Mutations in an antibody Fv modelled against Lmo1110

A loop phenylalanine, met by several heavy-chain side chains at once, marked the binding site on Lmo1110, a protein from the Terrabacteria group. Beside it lay strands bearing isoleucines and acidic residues. All structures and binding effects described here came from computation rather than experiment.

Target, possibly one domain of the protein: MSGLTAELYELGFNCGIELEIYIQDTGIYTSLIIEGFRKGVDEPYQYDFYKQTFYPHYPNKVTVYGEHLRPSQLIERVERYFINRKKYMSERRNNT

Starting Fv: VH: QVQLQESGPELVKPGASVKISCKASGYPFIYFFMSWVKQSNGKSLEWIGIILPYKNLTNYNQKFKGKATLTVDQASSTAYMQLNSLTSEDSAVYYCVRQRFGSGRFDYWGQGTTLTVSS VL: DIVLTQSPSSIYASLGERVTLTCKASQDINNFLNWFQQKPGKSPKTLIYRGSNLADGVPSRFSGGGSGQDYSLTISSLEFEDIGIYYCLQSYTTPYTFGGGTRLEIK

A model of the two together, with the target as the first chain:
């Protein structure tokens, strides 16, 4: 298990393919997706961070949260996503 | 090596059904979408639908609802497309295509299955 | 459904020439545009994904550009092996849709 895989696991992601696919299902039809790619075999991986919908009866789109992120930038972006989501949920409760 | 091996050519009569297979190898099958594409007259390309194996969810182009049914067999890493009530308009080459999450990239194509519906 | 309009329908060009193909979407597709090459009797081969990313093993003479509704594929110096039909595909929203293709030939 790579260090990146361990950090993403702690953030709630399952590893589909080491360094290339990480998934967190947030609902029946929604998932957070992290996709890794490299331009060549000797190049470092870069990461895209998406929200993917997969509704059977509606058009499906992808929301882009980040592209071409280095591992440290990816972790920061994912952490910011969860901080912002937590802030949003707190504001809805009327006690913040 | 990623490989998508489709079943062989089909010659069928109008009104019949056919089931085309796409055997996947060289990658973890359930962690990729599988899309199916129709190519008519060697030119016109149409997306038929997509299946997500690990959730067993499908989404179809409205044009192909009722015509096509997508399934998978995880144990054999094989995707299937059944086409029903065949007419001459269904004569085409059919591709299975591995599709990535997120980007939606079509990164590996099967070799194609030629379907001929003759009256 | 998002309509993709490719132009021109055919290109006749000399070896070594710079060639540009275009693909116009009927709405903003946020760079979810892909380019495929298809040679006679062969399966399509992906060249470009997400507007400008070069797929693995594709020669660097290929490049993708544009944004919003207007996209292009450029071959910086045409080679004989580049003969074929080029298609664009939007992967922004389902149903995914293809352009009608651009045929590239050597004159």
């Amino acid at each position: 298990m790579s260090g990146l895989t361990a950090e993403l696991y702690e953030l709630g992601f399952n590893c589909g393919i080491e360094l290339e696919i990480y998934i967190q299902d947030t609902g029946i039809y929604t998932s957070l997706i992290i996709e890794g790619f490299r331009k060549g075999v000797d190049e470092p991986y870069q990461y895209d961070f998406y929200k993917q919908t997969f509704y059977p009866h509606y058009p499906n789109k992808v929301t882009v949260y980040g592209e071409h992120l280095r591992p440290s930038q990816l972790i920061e972006r994912v952490e910011r996503y969860f901080i912002n989501r937590k802030k949003y949920m707190s504001e809805r409760r009327n006690n913040t | 090596q990623v490989q998508l091996q489709e079943s062989g050519p089909e010659l069928v009569k109008p009104g019949a059904s056919v089931k085309i297979s796409c055997k996947a190898s060289g990658y973890p099958f359930i962690y990729f979408f599988m899309s199916w594409v129709k190519q008519s007259n060697g030119k016109s390309l149409e997306w038929i639908g997509i299946i997500l194996p690990y959730k067993n969810l499908t989404n179809y182009n409205q044009k192909f609802k009722g015509k096509a049914t997508l399934t998978v067999d995880q144990a054999s890493s094989t995707a299937y497309m059944q086409l029903n009530s065949l007419t001459s308009e269904d004569s085409a080459v059919y591709y299975c295509v591995r599709q990535r999450f997120g980007s939606g990239r079509f990164d590996y194509w099967g070799q194609g299955t030629t379907l001929t519906v003759s009256s | 459904d998002i309509v993709l309009t490719q132009s021109p329908s055919s290109i006749y060009a000399s070896l070594g020439e710079r060639v540009t193909l275009t693909c116009k979407a009927s709405q903003d597709i946020n760079n979810f545009l892909n380019w495929f090459q298809q040679k006679p009797g062969k399966s399509p081969k992906t060249l470009i994904y997400r507007g400008s990313n070069l797929a693995d093993g594709v020669p660097s003479r290929f490049s993708g550009g544009g944004s919003g509704q207007d996209y292009s594929l450029t071959i910086s110096s045409l080679e004989f092996e580049d003969i074929g039909i080029y298609y664009c595909l939007q992967s922004y929203t389902t149903p995914y849709t293809f352009g009608g293709g651009t045929r590239l030939e050597i004159k």

Heavy- and light-chain residues carry the prefixes H: and L:, and unprefixed residues belong to the target. Numbering runs sequentially along each chain. Each candidate was made from and compared with the running best, initially the starting Fv.

The candidate H:G102W + L:Y92Q came out far behind in the prediction and was dropped. In CDR-H3, H:Gly102 had formed a backbone hydrogen bond with Gln52, which tryptophan replaced with packing against Gln52 and Phe54. In CDR-L3, glutamine largely gave up the tyrosine's contact with Lys61, and elsewhere H:Asn59 lost its bond to the Pro56 backbone. Crowding by the indole or loss of the tyrosine ring could each have contributed.

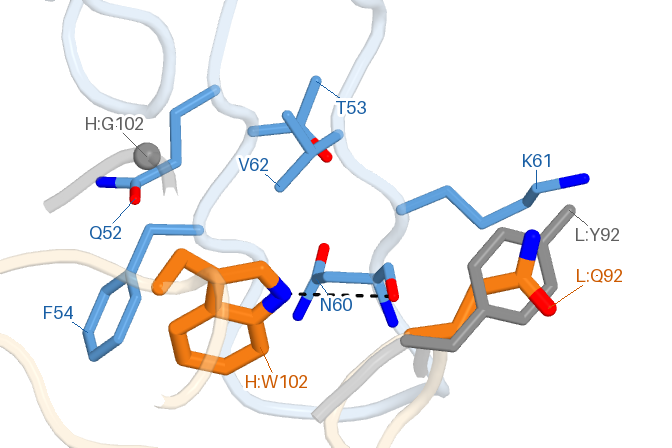
H:G102W + L:Y92Q near Gln52, Phe54, Asn60 and Lys61, with the old binder laid onto the new pose, old side chains in gray, new ones in orange and target residues in blue. In every panel, a dashed line is a polar contact in that particular model; only those that persist from model to model count as bonds in the text.

H:F33N + H:F101L + L:T93I scored above the starting Fv and became the running best. In CDR-H1, H:Asn33 only grazed Gln52, whereas phenylalanine had lain against Gln52 and Phe54. H:Leu101 kept Ile23 and Ile33 but released Ile21, and L:Ile93 kept Lys61 without the threonine's bond to the Asn60 backbone. Meanwhile, H:Ser103 gained hydrogen bonds to Glu35, and L:Phe32 reached Tyr50. Smaller side chains may have let CDR-H3 settle more favorably, though no mutation could be credited alone.

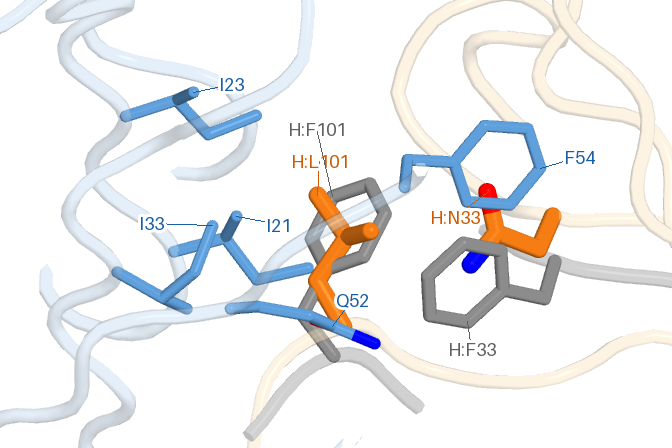
H:F101L and H:F33N beside Ile21, Ile23, Ile33, Gln52 and Phe54.

With H:Y54R + L:S91T, the design came out ahead in the prediction, and both mutations were carried forward. In CDR-H2, arginine preserved the tyrosine's contact with Ile23 and turned its hydrogen bond to Asp25 into a salt bridge. L:Thr91, like the serine, only brushed Val62, while H:Arg100 gained a salt bridge to Glu20. Charge pairing plausibly suited this acidic surface, but the mutations' shares were unresolved.

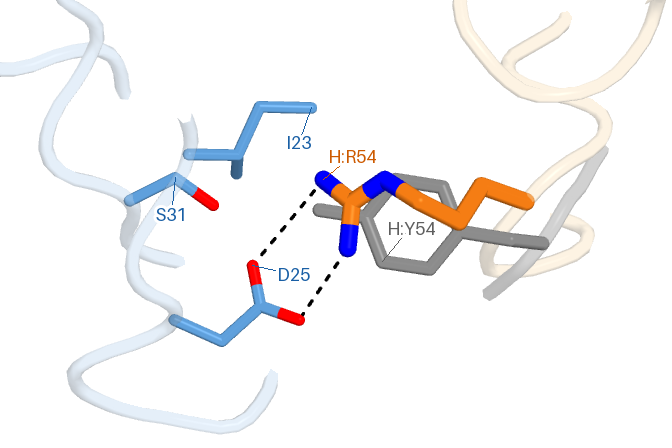
H:Y54R beside Ile23, Asp25 and Ser31.

H:Y31W + H:R54H + H:S103R underperformed by a wide margin in silico and was discarded. H:Trp31 met Gly16 and Ile23 as tyrosine had, and H:His54 offered Asp25 a hydrogen bond in place of the salt bridge. H:Arg103 abandoned the serine's bonds to Glu35 for a salt bridge with Asp48 and contact with Tyr50, which L:Phe32 lost. The long arginine may have disrupted a fit that suited a small hydroxyl side chain.

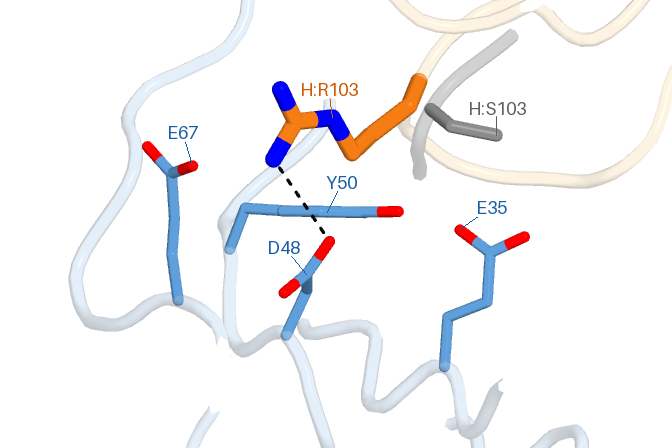
H:S103R among Glu35, Asp48, Tyr50 and Glu67.

L:F32Y + L:T94V was expected to reduce affinity and was not kept. In CDR-L1, tyrosine retained Val62 but lost the phenylalanine's contacts with Tyr50 and Val64. L:Val94 lacked the threonine's hydrogen bonds to the Asn60 backbone. H:Lys55 and H:Lys65 gained hydrogen bonds, but H:Arg100 parted from Glu20 and Glu35, and H:Gly102 from Gln52. Adding a hydroxyl at a hydrophobic patch and removing one at a polar anchor may have shifted the whole interface.

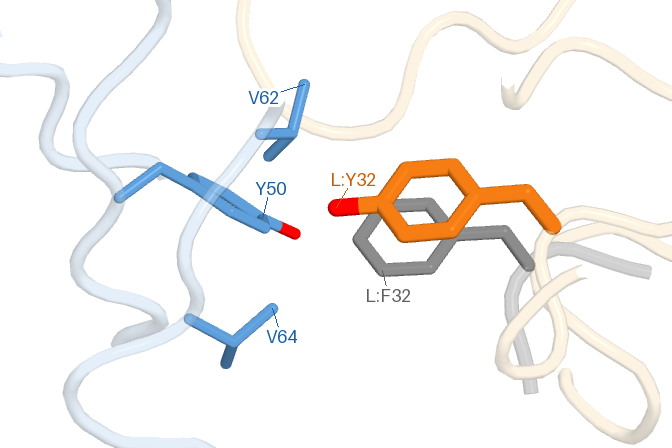
L:F32Y beside Tyr50, Val62 and Val64.

L:T94S alone scored level with the running best, which stood. Serine preserved the bonds to the Asn60 backbone, and a lost salt bridge from H:Arg100 to Glu35 was accompanied by new contacts elsewhere. Alongside the valine result, this suggested that the hydroxyl mattered more than the methyl group.

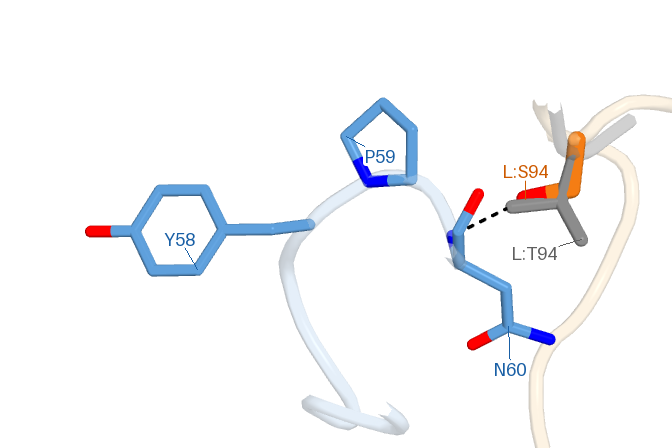
L:T94S beside Tyr58, Pro59 and Asn60.

The reversion H:R54Y made little difference in the prediction and was not adopted. Tyrosine hydrogen-bonded to Asp25 and lay against it, without the arginine's salt bridge or Ile23 contact. A positive charge here therefore seemed dispensable, and the earlier gain could not be assigned to arginine alone.

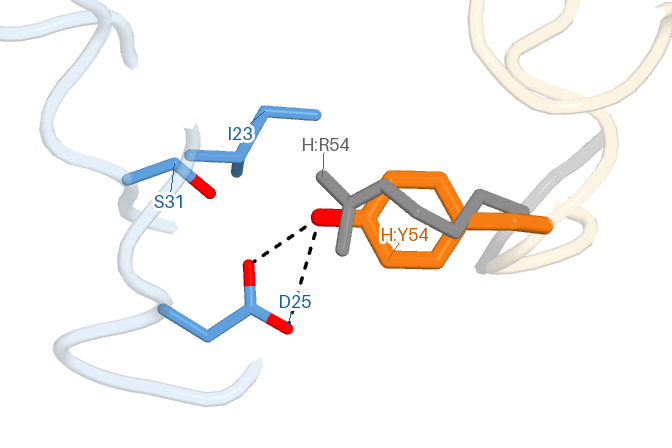
H:R54Y beside Ile23, Asp25 and Ser31.

For H:N59I, predicted affinity was essentially unchanged, and asparagine stayed. This CDR-H2 residue had only skimmed Tyr55, Pro56, Tyr58 and Asn60 in the running best, whereas isoleucine leaned against Phe54. Hydrophobic contact apparently substituted for a loose polar one without improving on it.

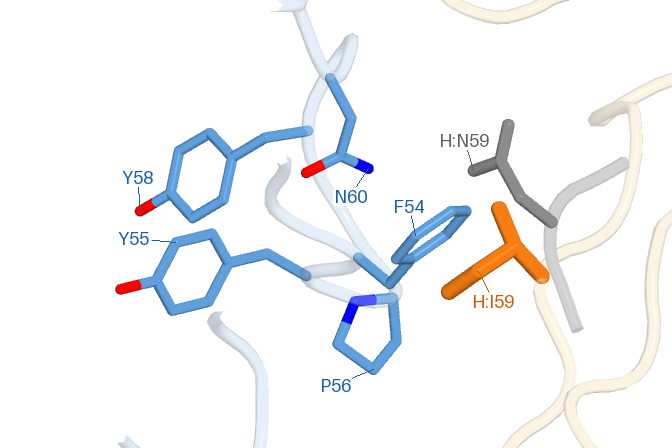
H:N59I beside Phe54, Tyr55, Pro56, Tyr58 and Asn60.

H:Y31V + H:R105W + L:I93D performed on a par with the running best in silico and was set aside. H:Val31 kept Gly16 and exchanged Ile23 for Ile17 and Ile21. H:Trp105 forfeited the arginine's salt bridge to Glu35, while L:Asp93 stayed against Lys61 and added a bond to the Asn60 backbone. H:Arg100 also lost Glu20, so gains and losses may have cancelled.

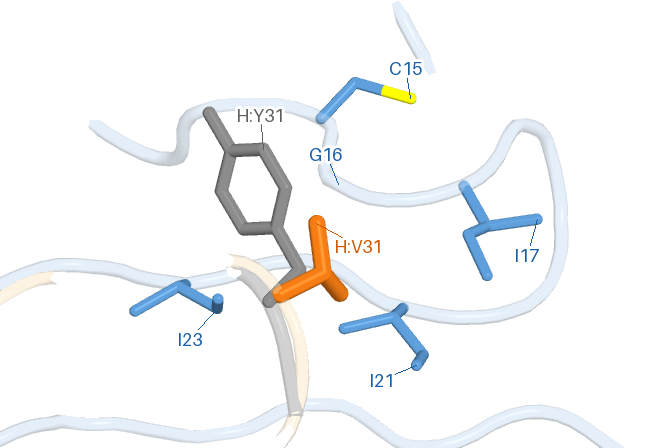
H:Y31V among Cys15, Gly16, Ile17, Ile21 and Ile23.

The single mutation H:L52N was expected to enhance affinity and entered the running best. In CDR-H2, asparagine rested against Phe54 just as leucine had, and H:Arg100 lost its salt bridge to Glu20. The gain belonged to this mutation, but the contacts did not explain it.

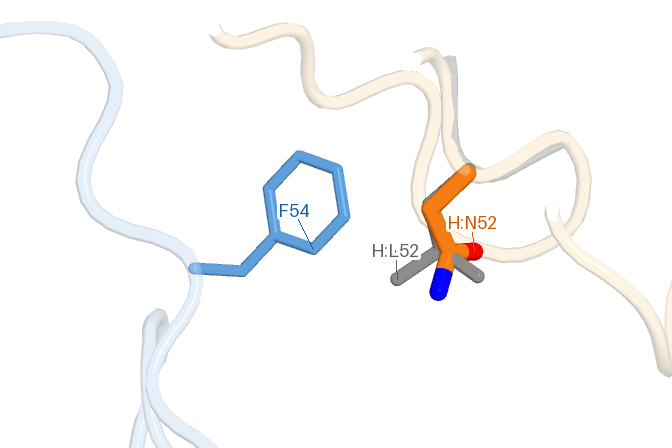
H:L52N beside Phe54.

H:R54Y + H:K55R + L:I93Y scored below the new running best and was rejected. H:Tyr54 scarcely reached Asp25, losing the arginine's salt bridge and Ile23 contact. H:Arg55 kept the lysine's salt bridge to Asp25 and its bonds to the Gly27 and Ile28 backbones, and added Ser31. L:Tyr93 met Pro59 and Lys61 as isoleucine had, while H:Asn59 traded its Pro56 bond for contact with Phe54. Because H:R54Y alone had been neutral earlier, the cost may have come from the bulkier accompanying residues or from the combination.

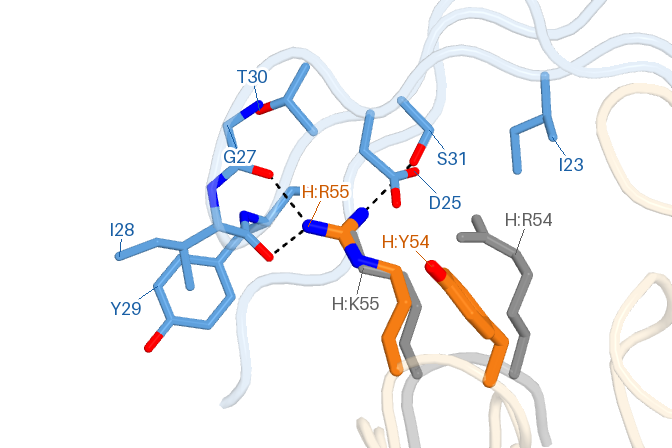
H:K55R and H:R54Y near Ile23, Asp25, Gly27, Ile28 and Ser31.

H:L101M came out even in the prediction, so leucine remained. Methionine reproduced its contacts with Ile23 and Ile33 and its backbone bond to Gln52, with minor rearrangements nearby. Either aliphatic side chain appeared to suit this hydrophobic strand surface.

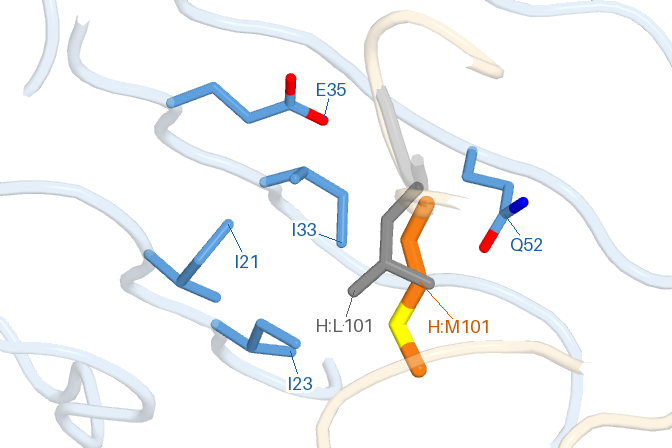
H:L101M among Ile21, Ile23, Ile33, Glu35 and Gln52.

No appreciable change in affinity was expected from H:I51L + L:Y49I, which was not retained. H:Leu51 was as marginal to Phe54 as isoleucine had been, and the framework mutation removed only a glancing contact with Phe37. Both positions seemed peripheral.

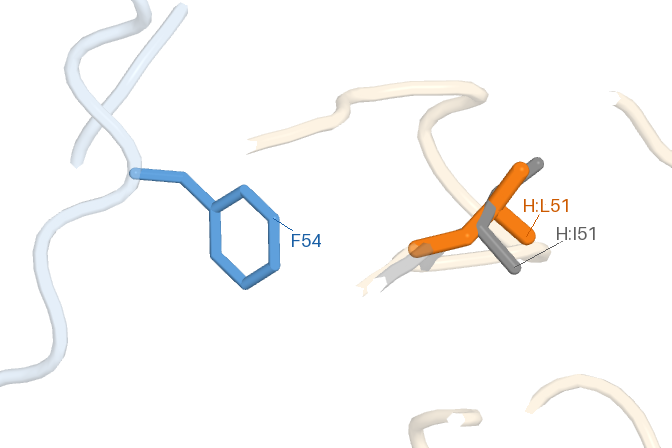
H:I51L near Phe54.

H:P28T + H:N52K + L:N30K came out behind in the prediction and was dropped. H:Thr28 lost the proline's contact with Ile17, and L:Lys30 lost the asparagine's faint one with Val64. H:Lys52 still met Phe54 but placed a long, charged side chain there. The lost hydrophobic contact and the added charge were both plausible causes.

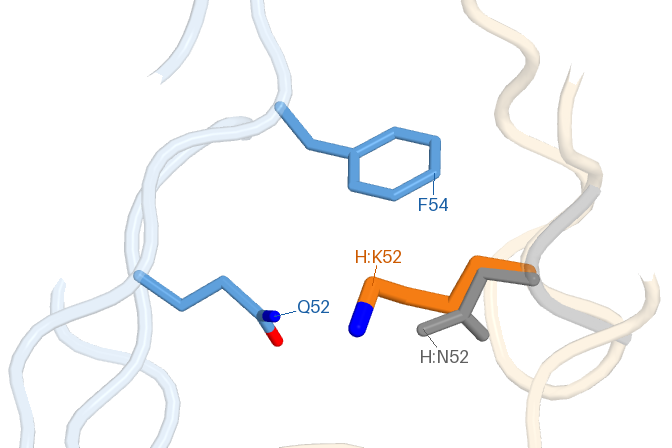
H:N52K beside Gln52 and Phe54.

H:Y31T + H:L57I + H:N59V scored about the same as the running best and did not replace it. H:Thr31 kept Gly16 and traded Ile23 for Ile21, while H:Ile57 added Ile28 to the leucine's contacts with Tyr29 and Phe54. H:Val59 exchanged the asparagine's bonds to the Tyr55, Pro56 and Tyr58 backbones for contact with Phe54. Even with new salt bridges from H:Arg100 to Glu20 and L:Arg50 to Asp48, the rearrangement brought no predicted advantage.

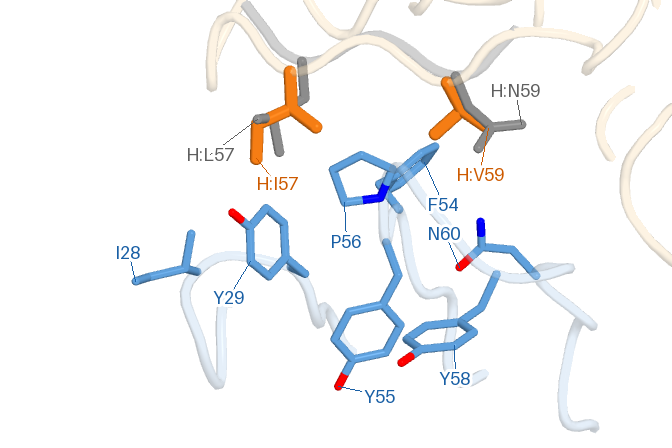
H:N59V and H:L57I near Ile28, Tyr29, Phe54, Tyr55, Pro56 and Tyr58.

The best design overall carried H:F33N + H:L52N + H:Y54R + H:F101L + L:S91T + L:T93I. It scored far above the starting Fv, and its interface was predicted with confidence.

Final Fv: VH: QVQLQESGPELVKPGASVKISCKASGYPFIYFNMSWVKQSNGKSLEWIGIINPRKNLTNYNQKFKGKATLTVDQASSTAYMQLNSLTSEDSAVYYCVRQRLGSGRFDYWGQGTTLTVSS VL: DIVLTQSPSSIYASLGERVTLTCKASQDINNFLNWFQQKPGKSPKTLIYRGSNLADGVPSRFSGGGSGQDYSLTISSLEFEDIGIYYCLQTYITPYTFGGGTRLEIK

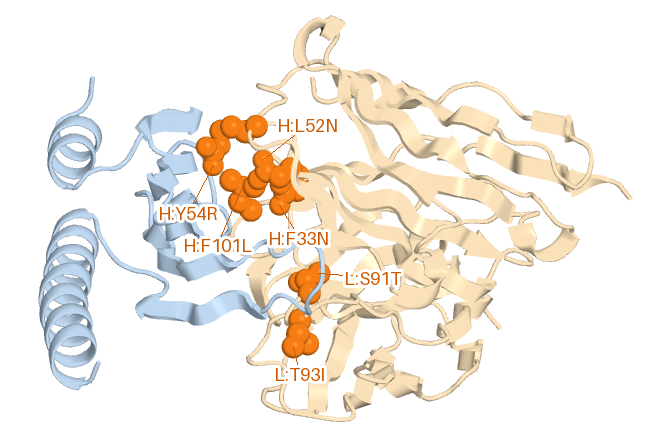
The final complex, with the target in pale blue, the binder in pale orange and side chains that differ from the start as orange spheres.

The predictions favored a binder that covered this target's hydrophobic patches without excess bulk. Phe54 was surrounded by H:Ile50, H:Asn52 and H:Leu57, with asparagine preferred to leucine at H:52. The strand isoleucines were covered by H:Pro28, H:Phe32, H:Tyr31 and leucine or methionine at H:101, while L:Phe32 covered Tyr50, Val62 and Val64.

Polar anchors completed the favored interface: H:Lys55 with arginine or tyrosine at H:54 for Asp25, H:Arg100 and H:Ser103 for Glu35, and L:Arg50 for Glu67. The loop around Asn60 and Lys61 suited threonine or serine at L:94 and tyrosine at L:92. Positions H:31 and H:59 tolerated several side chains, and extra salt bridges did not reliably help. The predictions argued against large residues at H:102 and H:103, lysine at H:52, tyrosine at L:32, and removal of H:Pro28, L:Tyr92 or the L:94 hydroxyl, although each was tested only alongside other mutations.